The starting design was an antibody Fv set against the strands and neighbouring loops of a TIGR04076 family protein from the TACK group.

Target sequence: MYKVKATVVKMEGKCPYHKKGDYIEVEDDLLTIPDGKKVCIWSLSSLLPFLSAVQRKHDEPSDWLSDVDYIQCPDSSVEVLWEIKKTPV

Starting Fv: VH: QVQLVQSGAEVKKPGSSVKVSCKASGGTSRYYTISWVRQAPGQGLEWMGGIESYKGKINYAQKFQGRVTITADESTSTAYMELSSLRSEDTAVYYCARTDFNGSMGSFWGQGTLVTVSS VL: DIVMTQSPDSLAVSLGERATINCKSSQSQYDDYYYDYDIAWYQQKPGQPPKLLIYWDDHRLSGVPDRFSGSGSGTDFTLTISSLQAEDVAVYYCQQEYNGYYTFGQGTKVEIK

This is the structural model for those sequences.
């Protein structure tokens, strides 16, 4: 099992909600957002399909989930890029 | 740890071109940037341009647009910066600088390449 | 292009005292809905390449002493050295990034008074 940290590392144009360095964490299927911080629901929608799954080890050679390092916000006008970092627990 | 090794010092005549190489060793980040930064004797830092790995986008500072060309060869992990129509005020140390994003920020600089433009 | 202006050009501070370096972006149009600036701070000693201290406005690079801190908003940013040490004598540069374009400030020389 992994602790997962998603961090904004790049964006194109101007995002009304995020800046580089904003992050969220997932451990034991629980999402944690730093105290007093908010997460754009559009960015979160792109992250949610993957966050629970990437906590688990993927041993099958063809499993693309082992290679998910970056997830992009669906808002094409800004293209916020989230880095996915996994650390063993 | 990433290491950047640049090509050696060069002496050039006005009107010619110079091409500086920057070879990276180490590093596993899939998202990184390579910047070219120069520093004339006794002067500050000047960003010339850069390339980023995510979309392969190349950007040039407006001052150098039309004179500078940045390329990269992924098979050899080497980036290049070529500056044309050299003038005496182009005499400087030229740095390559790499920024990696792989769970933590990494910042790495080459040793610098002295380019001297003299008649 | 964005111009980054540092102040002061040079600064003399007694050992153990606070040093403050300011950096201002020429981008005078501030939009409260967008937080898209990326400010970094570099230290450079004679004969050496620059060394990154602070990135993403206020994030300290691993291994950088915690007496270095970055702050600011809009077009105005600050590097603070809370208790100046002898090894902190250097030239300091701010740098802004926007959409893959970078601009350095002119530099601030920090000396011991």
């Amino acid at each position: 099992m992994y602790k997962v940290k998603a961090t904004v590392v790049k964006m194109e144009g101007k995002c009304p909600y995020h800046k580089k360095g904003d992050y969220i964490e997932v451990e034991d299927d629980l999402l944690t957002i730093p105290d007093g911080k908010k997460v754009c629901i559009w960015s979160l929608s792109s992250l949610l399909p993957f966050l629970s799954a990437v906590q688990r080890k993927h041993d099958e050679p063809s499993d693309w989930l082992s290679d998910v390092d970056y997830i992009q916000c669906p808002d094409s006008s800004v293209e916020v890029l989230w880095e996915i970092k996994k650390t063993p627990v | 740890q990433v290491q950047l090794v640049q090509s050696g010092a060069e002496v050039k005549k006005p009107g010619s071109s110079v091409k500086v190489s920057c070879k990276a060793s180490g590093g596993t980040s899939r998202y990184y940037t390579i910047s070219w930064v120069r520093q004339a004797p006794g002067q500050g830092l000047e960003w010339m341009g850069g390339i980023e790995s995510y979309k392969g986008k190349i950007n040039y500072a407006q001052k150098f647009q039309g004179r500078v060309t940045i390329t990269a060869d992924e098979s050899t992990s080497t980036a290049y910066m070529e500056l044309s129509s050299l003038r005496s005020e182009d005499t400087a140390v030229y740095y390559c600088a790499r920024t990696d994003f792989n769970g933590s920020m990494g910042s790495f600089w080459g040793q610098g390449t002295l380019v001297t433009v003299s008649s | 292009d964005i111009v980054m202006t540092q102040s002061p050009d040079s600064l003399a501070v007694s050992l153990g005292e606070r040093a403050t370096i300011n950096c201002k972006s020429s981008q005078s149009q501030y939009d409260d809905y967008y937080y898209d600036y990326d400010i970094a701070w570099y230290q450079q000693k004679p004969g050496q390449p620059p060394k990154l201290l602070i990135y993403w406005d206020d994030h300290r690079l691993s291994g950088v002493p915690d007496r270095f801190s970055g702050s600011g908003s809009g077009t105005d940013f600050t590097l603070t050295i809370s208790s100046l040490q002898a090894e902190d004598v250097a030239v300091y540069y701010c740098q802004q990034e926007y959409n893959g374009y970078y601009t350095f400030g002119q530099g601030t020389k920090v000396e011991i008074k």

Numbering runs sequentially along each chain, not by an antibody scheme. All structures and binding changes here came from a computational model, with nothing measured.

VH lay across target Val9, Tyr70, Leu81 and Glu83, with salt bridges from VH Arg30, Lys55 and Lys57 to target Asp69, Glu79 and Glu12, respectively. VL Trp56 covered target Thr7, Val9, Lys20 and Gly21, VL Asp38 and Glu97 paired with Lys20, and CDR-L1 and CDR-L3 met the loop around target Lys14.

## Design 1: VH 105

VH Met105→Asp replaced a CDR-H3 residue that had no stable contact with the target. The substitution was predicted to benefit binding and was carried forward as the parent sequence. Asp105 formed a salt bridge with target Lys85, which probably outweighed its closeness to the like-charged Glu83. Elsewhere, VH Tyr31 moved toward target Asp69, and VH Glu52 paired with target Lys10.

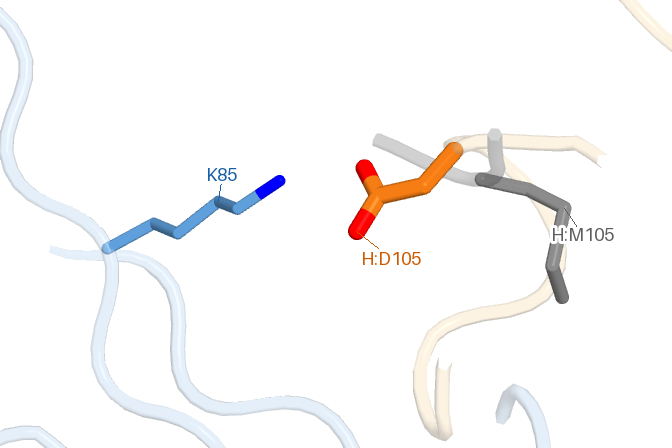
VH Met105→Asp beside target Lys85, with the old side chain gray, the new one orange and the target blue. Here and below, any dashes link polar atoms that lie close in one sampled model; a bond that most other predictions lack is treated as absent in the text.

## Design 2: VH 102

VH Asn102→Ile removed an amide that rested against target Val9 and Glu83 and hydrogen-bonded to the latter. Grafting it onto the parent sequence loosened the predicted grip. Isoleucine only grazed Glu83, and the bridge from VH Asp105 to target Lys85 disappeared. Its side chain cannot hydrogen-bond, which likely left the loop less well anchored.

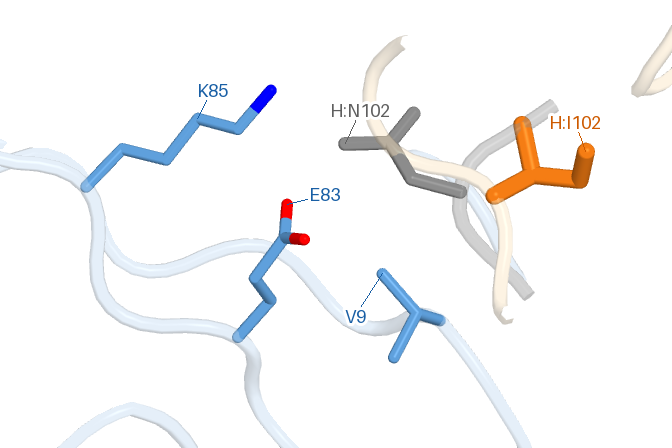
VH Asn102→Ile with target Val9, Glu83 and Lys85.

## Design 3: VH 52 and VL 33

In VH Glu52→Asp/VL Tyr33→Asp, the glutamate had bridged to target Lys10 while lying near Glu12, and the tyrosine had leaned on target Pro16. The pair gave a superior binder in the model and became the parent sequence.

Neither aspartate made much contact, but VH Tyr54 gained packing against target Lys10, and VH Lys55 regained its bridge to Glu79. The shorter acid may have eased repulsion from Glu12, though neither substitution was tested alone.

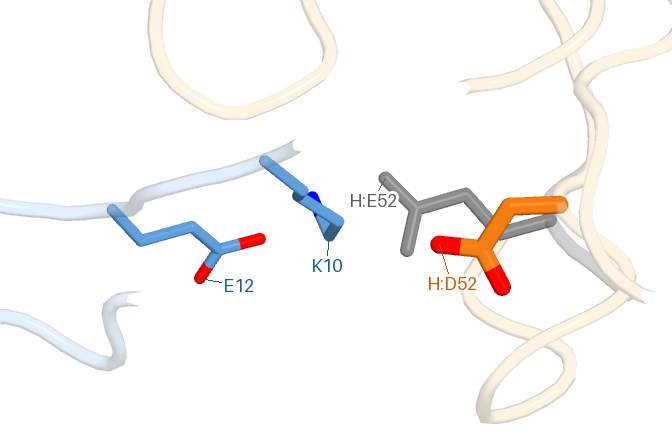
VH Glu52→Asp with target Lys10 and Glu12.

## Design 4: VL 35 and 36

VL Tyr35→Gln/Asp36→Asn changed two CDR-L1 residues that lacked consistent target contacts. The model expected binding to hold, and the parent sequence stayed. Gln35 found no partner, while Asn36 merely brushed target Met11, Gly13 and Lys14, apparently too lightly to matter.

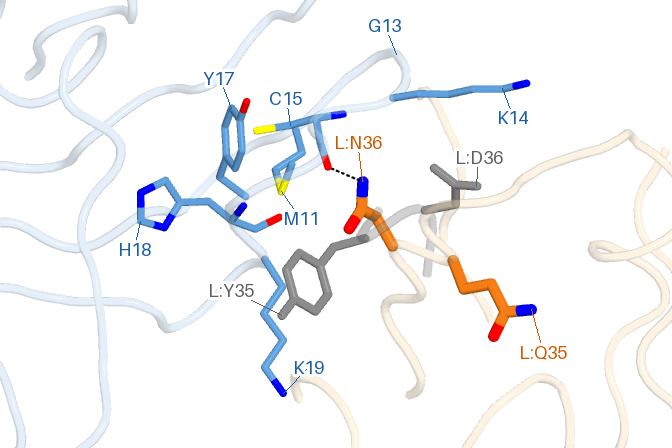
VL Tyr35→Gln/Asp36→Asn near target Met11, Gly13, Lys14 and neighbouring residues.

## Design 5: VL 35 and 36

VL Tyr35→Gln/Asp36→Thr revisited the same unengaged pair. It was predicted to be neutral and was not kept. This time Gln35 hydrogen-bonded to target Lys19, while Thr36 stayed clear. A surface hydrogen bond often gains little over bonding to water, which may explain the result.

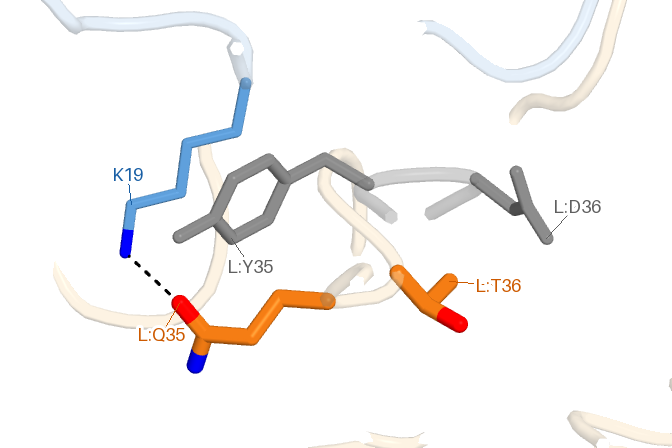
VL Tyr35→Gln/Asp36→Thr with target Lys19, the old binder overlaid on the new pose.

## Design 6: VH 31

VH Tyr31→Phe took the hydroxyl off a CDR-H1 ring lying against target Tyr70 and Leu81. The modelled grip was essentially unchanged, so tyrosine stayed. Phenylalanine kept both contacts, suggesting that the ring did the useful work.

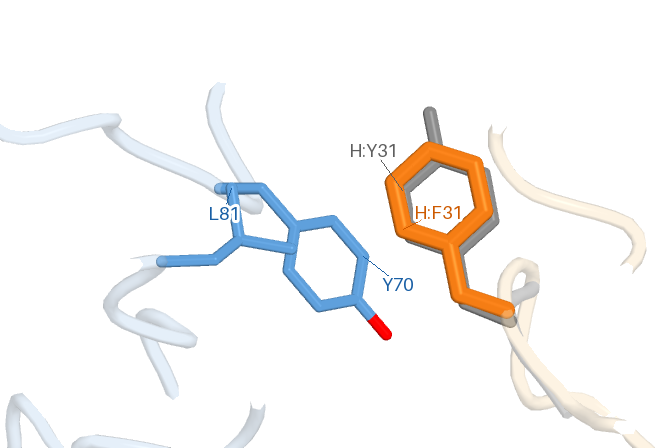
VH Tyr31→Phe with target Tyr70 and Leu81.

## Design 7: VH 52

VH Asp52→Ile replaced a CDR-H2 acid at the edge of contact with target Lys10. With it installed, the Fv was predicted to be an inferior binder. Isoleucine did pack against Lys10, but nearby VH Tyr54 lost target Gln72 and Leu81. A branched hydrophobe seemed to disturb a loop that had accommodated either acid.

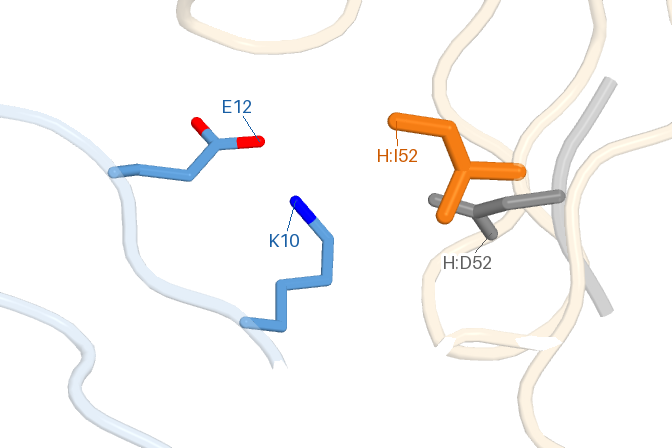
VH Asp52→Ile with target Lys10 and Glu12.

## Design 8: VH 54

VH Tyr54→Lys exchanged a ring that touched target Lys10 and Leu81 and hydrogen-bonded to Gln72. Binding was expected to stay about level, and the parent sequence stood. Lysine preserved the Gln72 and Leu81 contacts, probably because a long aliphatic stem with a polar tip can do both jobs.

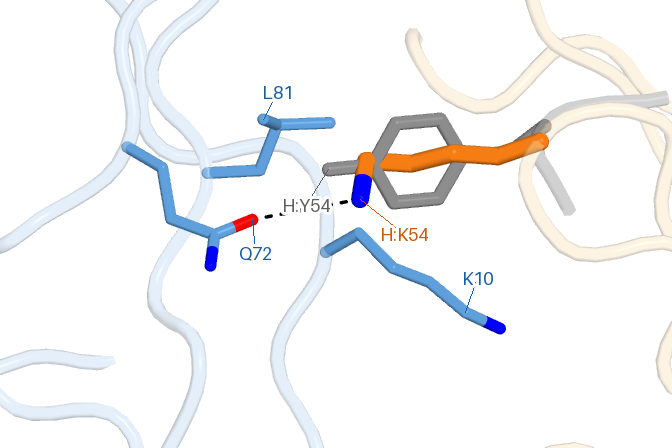
VH Tyr54→Lys with target Lys10, Gln72 and Leu81.

## Design 9: VH 31, VH 102 and VL 57

This design combined VH Tyr31→Met/VH Asn102→Lys/VL Asp57→Ala. The tyrosine had contacted target Tyr70 and Leu81, the asparagine target Val9 and Glu83, and the aspartate nothing persistently. The set was strongly detrimental to predicted binding. The model could not place the Fv reliably, so contacts cannot explain the loss or assign it to one substitution.

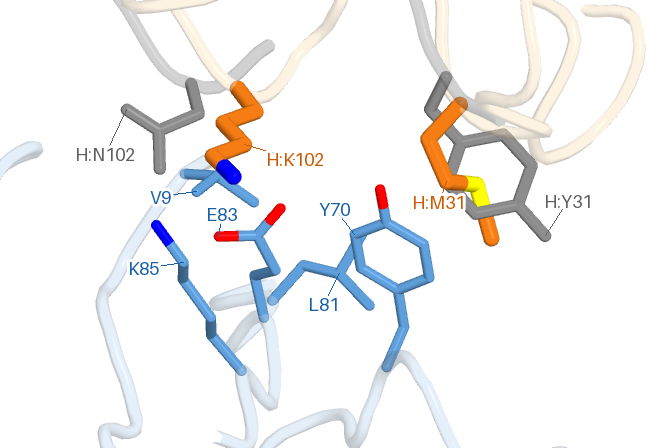
VH Tyr31→Met/Asn102→Lys with target Val9, Tyr70, Leu81, Glu83 and Lys85.

## Design 10: VH 57 and VL 100

VH Lys57→Arg/VL Gly100→Asp altered the salt-bridge partner of target Glu12 and an unengaged CDR-L3 glycine. Adding the pair left the computed grip about the same, and it was not retained. Arginine kept the bridge, and the aspartate made a new one to target Lys10. Its proximity to Glu12, and the loss of VH Tyr54 packing against Lys10, may have cancelled the gain.

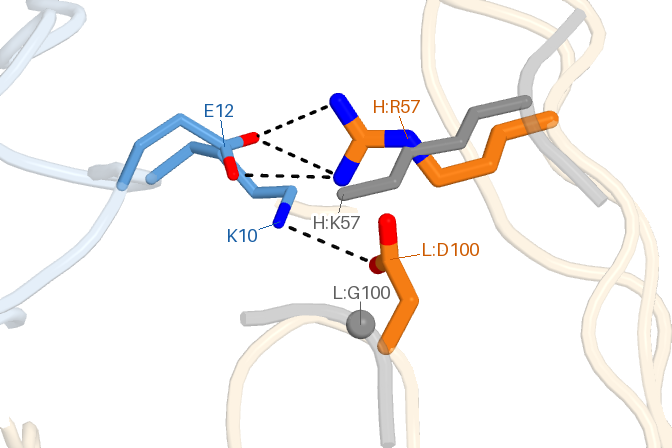
VH Lys57→Arg/VL Gly100→Asp with target Lys10 and Glu12.

## Design 11: VH 101

VH Phe101→Gln removed a CDR-H3 ring seated on target Val9, Lys10 and Leu81. The model made this a far inferior binder. Glutamine scarcely reached Val9, and neighbouring VH Asn102 lost its own packing there. Valine, leucine and a lysine stem form a nonpolar patch, which a flexible amide probably covered poorly.

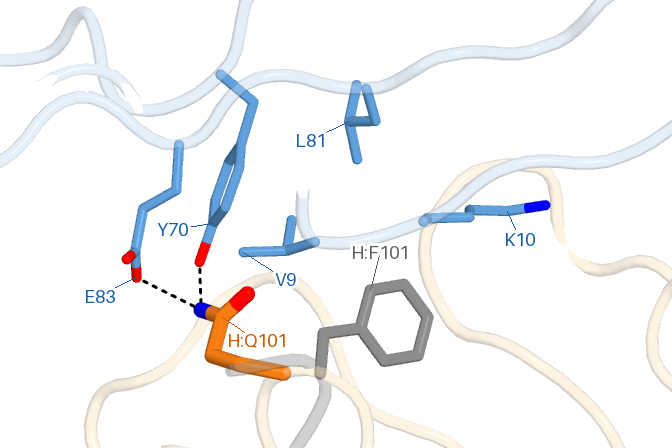
VH Phe101→Gln with target Val9, Lys10, Tyr70, Leu81 and Glu83.

## Design 12: VH 100

VH Asp100→Tyr changed a CDR-H3 residue with no lasting target contact. Predicted binding rose, and the substitution joined the parent sequence.

Tyrosine did not engage the target either. However, VH Arg30 left target Tyr70 to lie against Glu83 and hydrogen-bond to the Ile84 backbone, while VH Tyr31 regained a backbone hydrogen bond to Tyr70. The benefit was presumably indirect, perhaps through the arrangement of the VH loops.

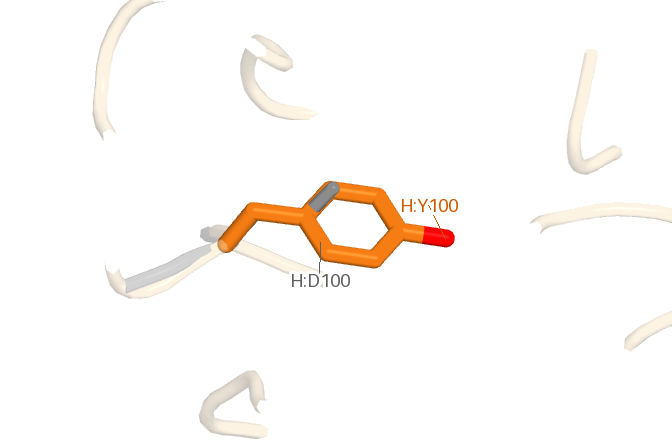
VH Asp100→Tyr, with no target residue near enough to draw.

## Design 13: VH 102 and 104

VH Asn102→Leu/Ser104→Tyr replaced the amide on target Val9 and Glu83 and a serine just touching target Lys85. The pair was predicted to be highly detrimental. Leucine contacted target Thr7 instead, and tyrosine found no partner. VH Phe101 also lost target Leu81, and VH Asp105 lost its bridge to Lys85. That broken bridge echoed design 2, although the bulkier residue at 104 could have contributed.

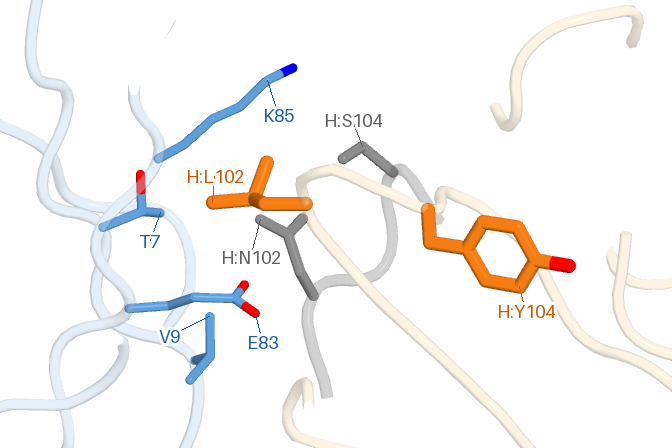
VH Asn102→Leu/Ser104→Tyr with target Thr7, Val9, Glu83 and Lys85.

## Design 14: VH 54, VL 34 and VL 99

In VH Tyr54→Arg/VL Tyr34→Gly/VL Asn99→Asp, the VH tyrosine had contacted target Lys10, Gln72 and Leu81. The VL tyrosine had rested on target Lys14, and the asparagine had hydrogen-bonded to the Gly13 backbone. Together the substitutions greatly loosened the predicted grip.

The pose shifted, and although arginine kept Gln72 and Leu81, both VL positions disengaged. Releasing the target loop is a plausible cause, but it was not isolated.

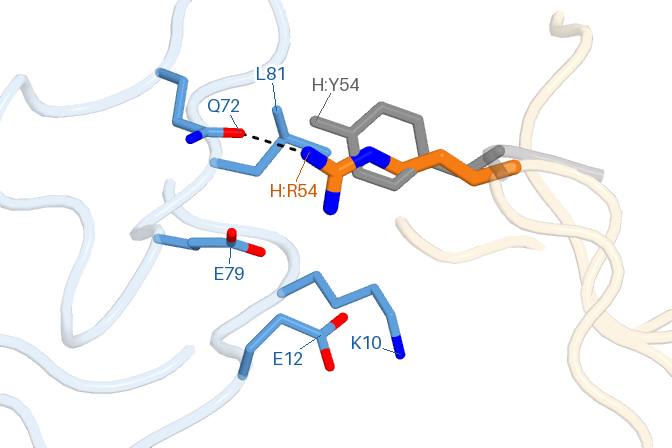
VH Tyr54→Arg with target Lys10, Glu12, Gln72, Glu79 and Leu81.

## Design 15: VH 104 and VL 97

VH Ser104→Trp/VL Glu97→Lys changed the serine skimming target Lys85 and an acid paired with target Lys20. The result was a much poorer binder in the model. Tryptophan lay against target Thr7 and Glu83, but the new lysine faced target Lys10 and Lys20, and the Fv shifted. Turning attraction into repulsion probably hurt, and the added bulk may have too.

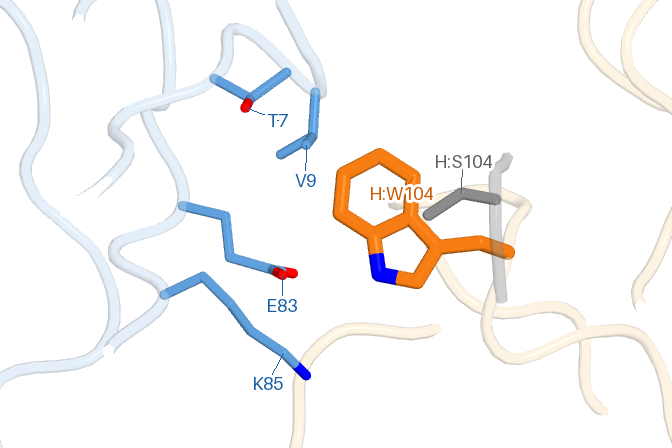
VH Ser104→Trp with target Thr7, Val9, Glu83 and Lys85.

## Design 16: VH 104, VL 34 and VL 56

VH Ser104→Gln/VL Tyr34→Trp/VL Trp56→His altered the light touch on target Lys85, the packing against Lys14, and the broad cover over Thr7, Val9, Lys20 and Gly21, respectively. The model expected binding to fall sharply. Glutamine made no stable contact, Trp34 only grazed target Cys15 and Pro16, and histidine retained just Lys20. Lost aromatic coverage was a likely contributor, though the three effects could not be separated.

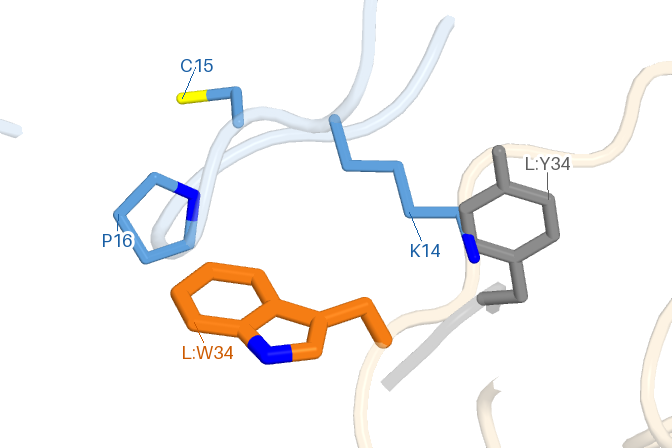
VL Tyr34→Trp with target Lys14, Cys15 and Pro16.

## Design 17: VL 32, 34 and 100

VL Asp32→Ala/Tyr34→Arg/Gly100→Asp replaced two unengaged residues and the tyrosine on target Lys14. The combination was predicted to be beneficial and was kept.

Ala32 and Arg34 hydrogen-bonded through their backbones to Lys14, VL Tyr35 and Asp36 engaged target Gly13, and VL Asp100 bridged to target Lys10 near Glu12. In exchange, VL Asp31 lost its bridge to Lys14 and VL Asn99 its bond to Gly13. Since Gly100→Asp had been part of a neutral pair in design 10, the reseated CDR-L1 was a plausible but unproven source of the gain.

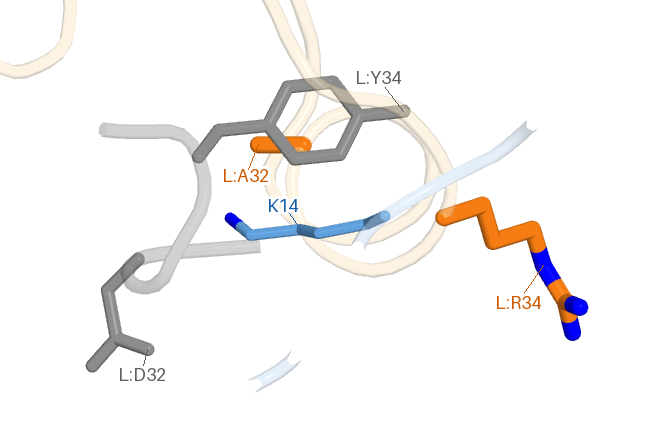
VL Asp32→Ala/Tyr34→Arg with target Lys14, the old binder overlaid on the new pose.

## What the predictions favor

Design 17 was the best overall, with a confidently modelled interface and far better predicted binding than the start. It carried VH Glu52→Asp/Asp100→Tyr/Met105→Asp and VL Asp32→Ala/Tyr33→Asp/Tyr34→Arg/Gly100→Asp.

Final Fv: VH: QVQLVQSGAEVKKPGSSVKVSCKASGGTSRYYTISWVRQAPGQGLEWMGGIDSYKGKINYAQKFQGRVTITADESTSTAYMELSSLRSEDTAVYYCARTYFNGSDGSFWGQGTLVTVSS VL: DIVMTQSPDSLAVSLGERATINCKSSQSQYDADRYDYDIAWYQQKPGQPPKLLIYWDDHRLSGVPDRFSGSGSGTDFTLTISSLQAEDVAVYYCQQEYNDYYTFGQGTKVEIK

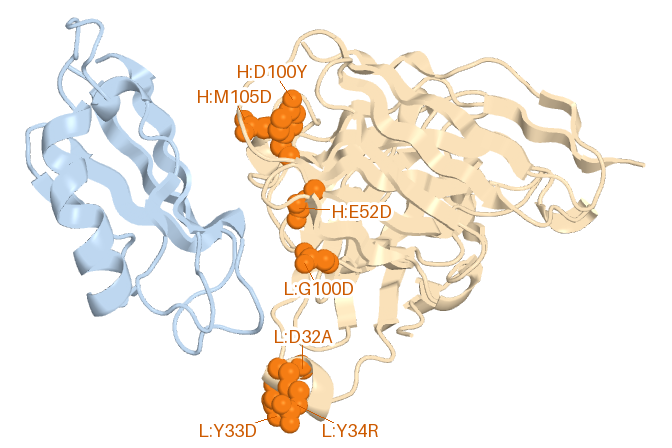
The whole final complex, with the target pale blue, the binder pale orange and side chains that differ from the start as orange spheres.

The predictions favor aromatic cover over the target's nonpolar strand residues. The clearest case was VH Phe101 on Val9, Leu81 and adjacent Lys10. Either Tyr or Phe served at VH 31, and VL Trp56 probably mattered too, though it was only changed in combination. Beside that core, they favor a hydrogen-bonding Asn at VH 102 for target Glu83, and a long, polar-tipped residue at VH 54 for target Gln72 and Leu81.

Around the rim, they favor complementary charge: VH Asp105 for target Lys85, VL Asp38 and Glu97 for Lys20, and basic residues at VH 55 and 57 for Glu79 and Glu12. Loop shape also appeared to count, with VH Tyr100 helping without direct contact and CDR-L1 meeting target Gly13 and Lys14 largely through its backbone.

They disfavor isoleucine at VH 52 or 102 and a polar amide in place of VH Phe101. Larger residues at VH 104 and a positive charge at VL 97 are also suspect, having appeared only in combinations with much weaker predicted binding.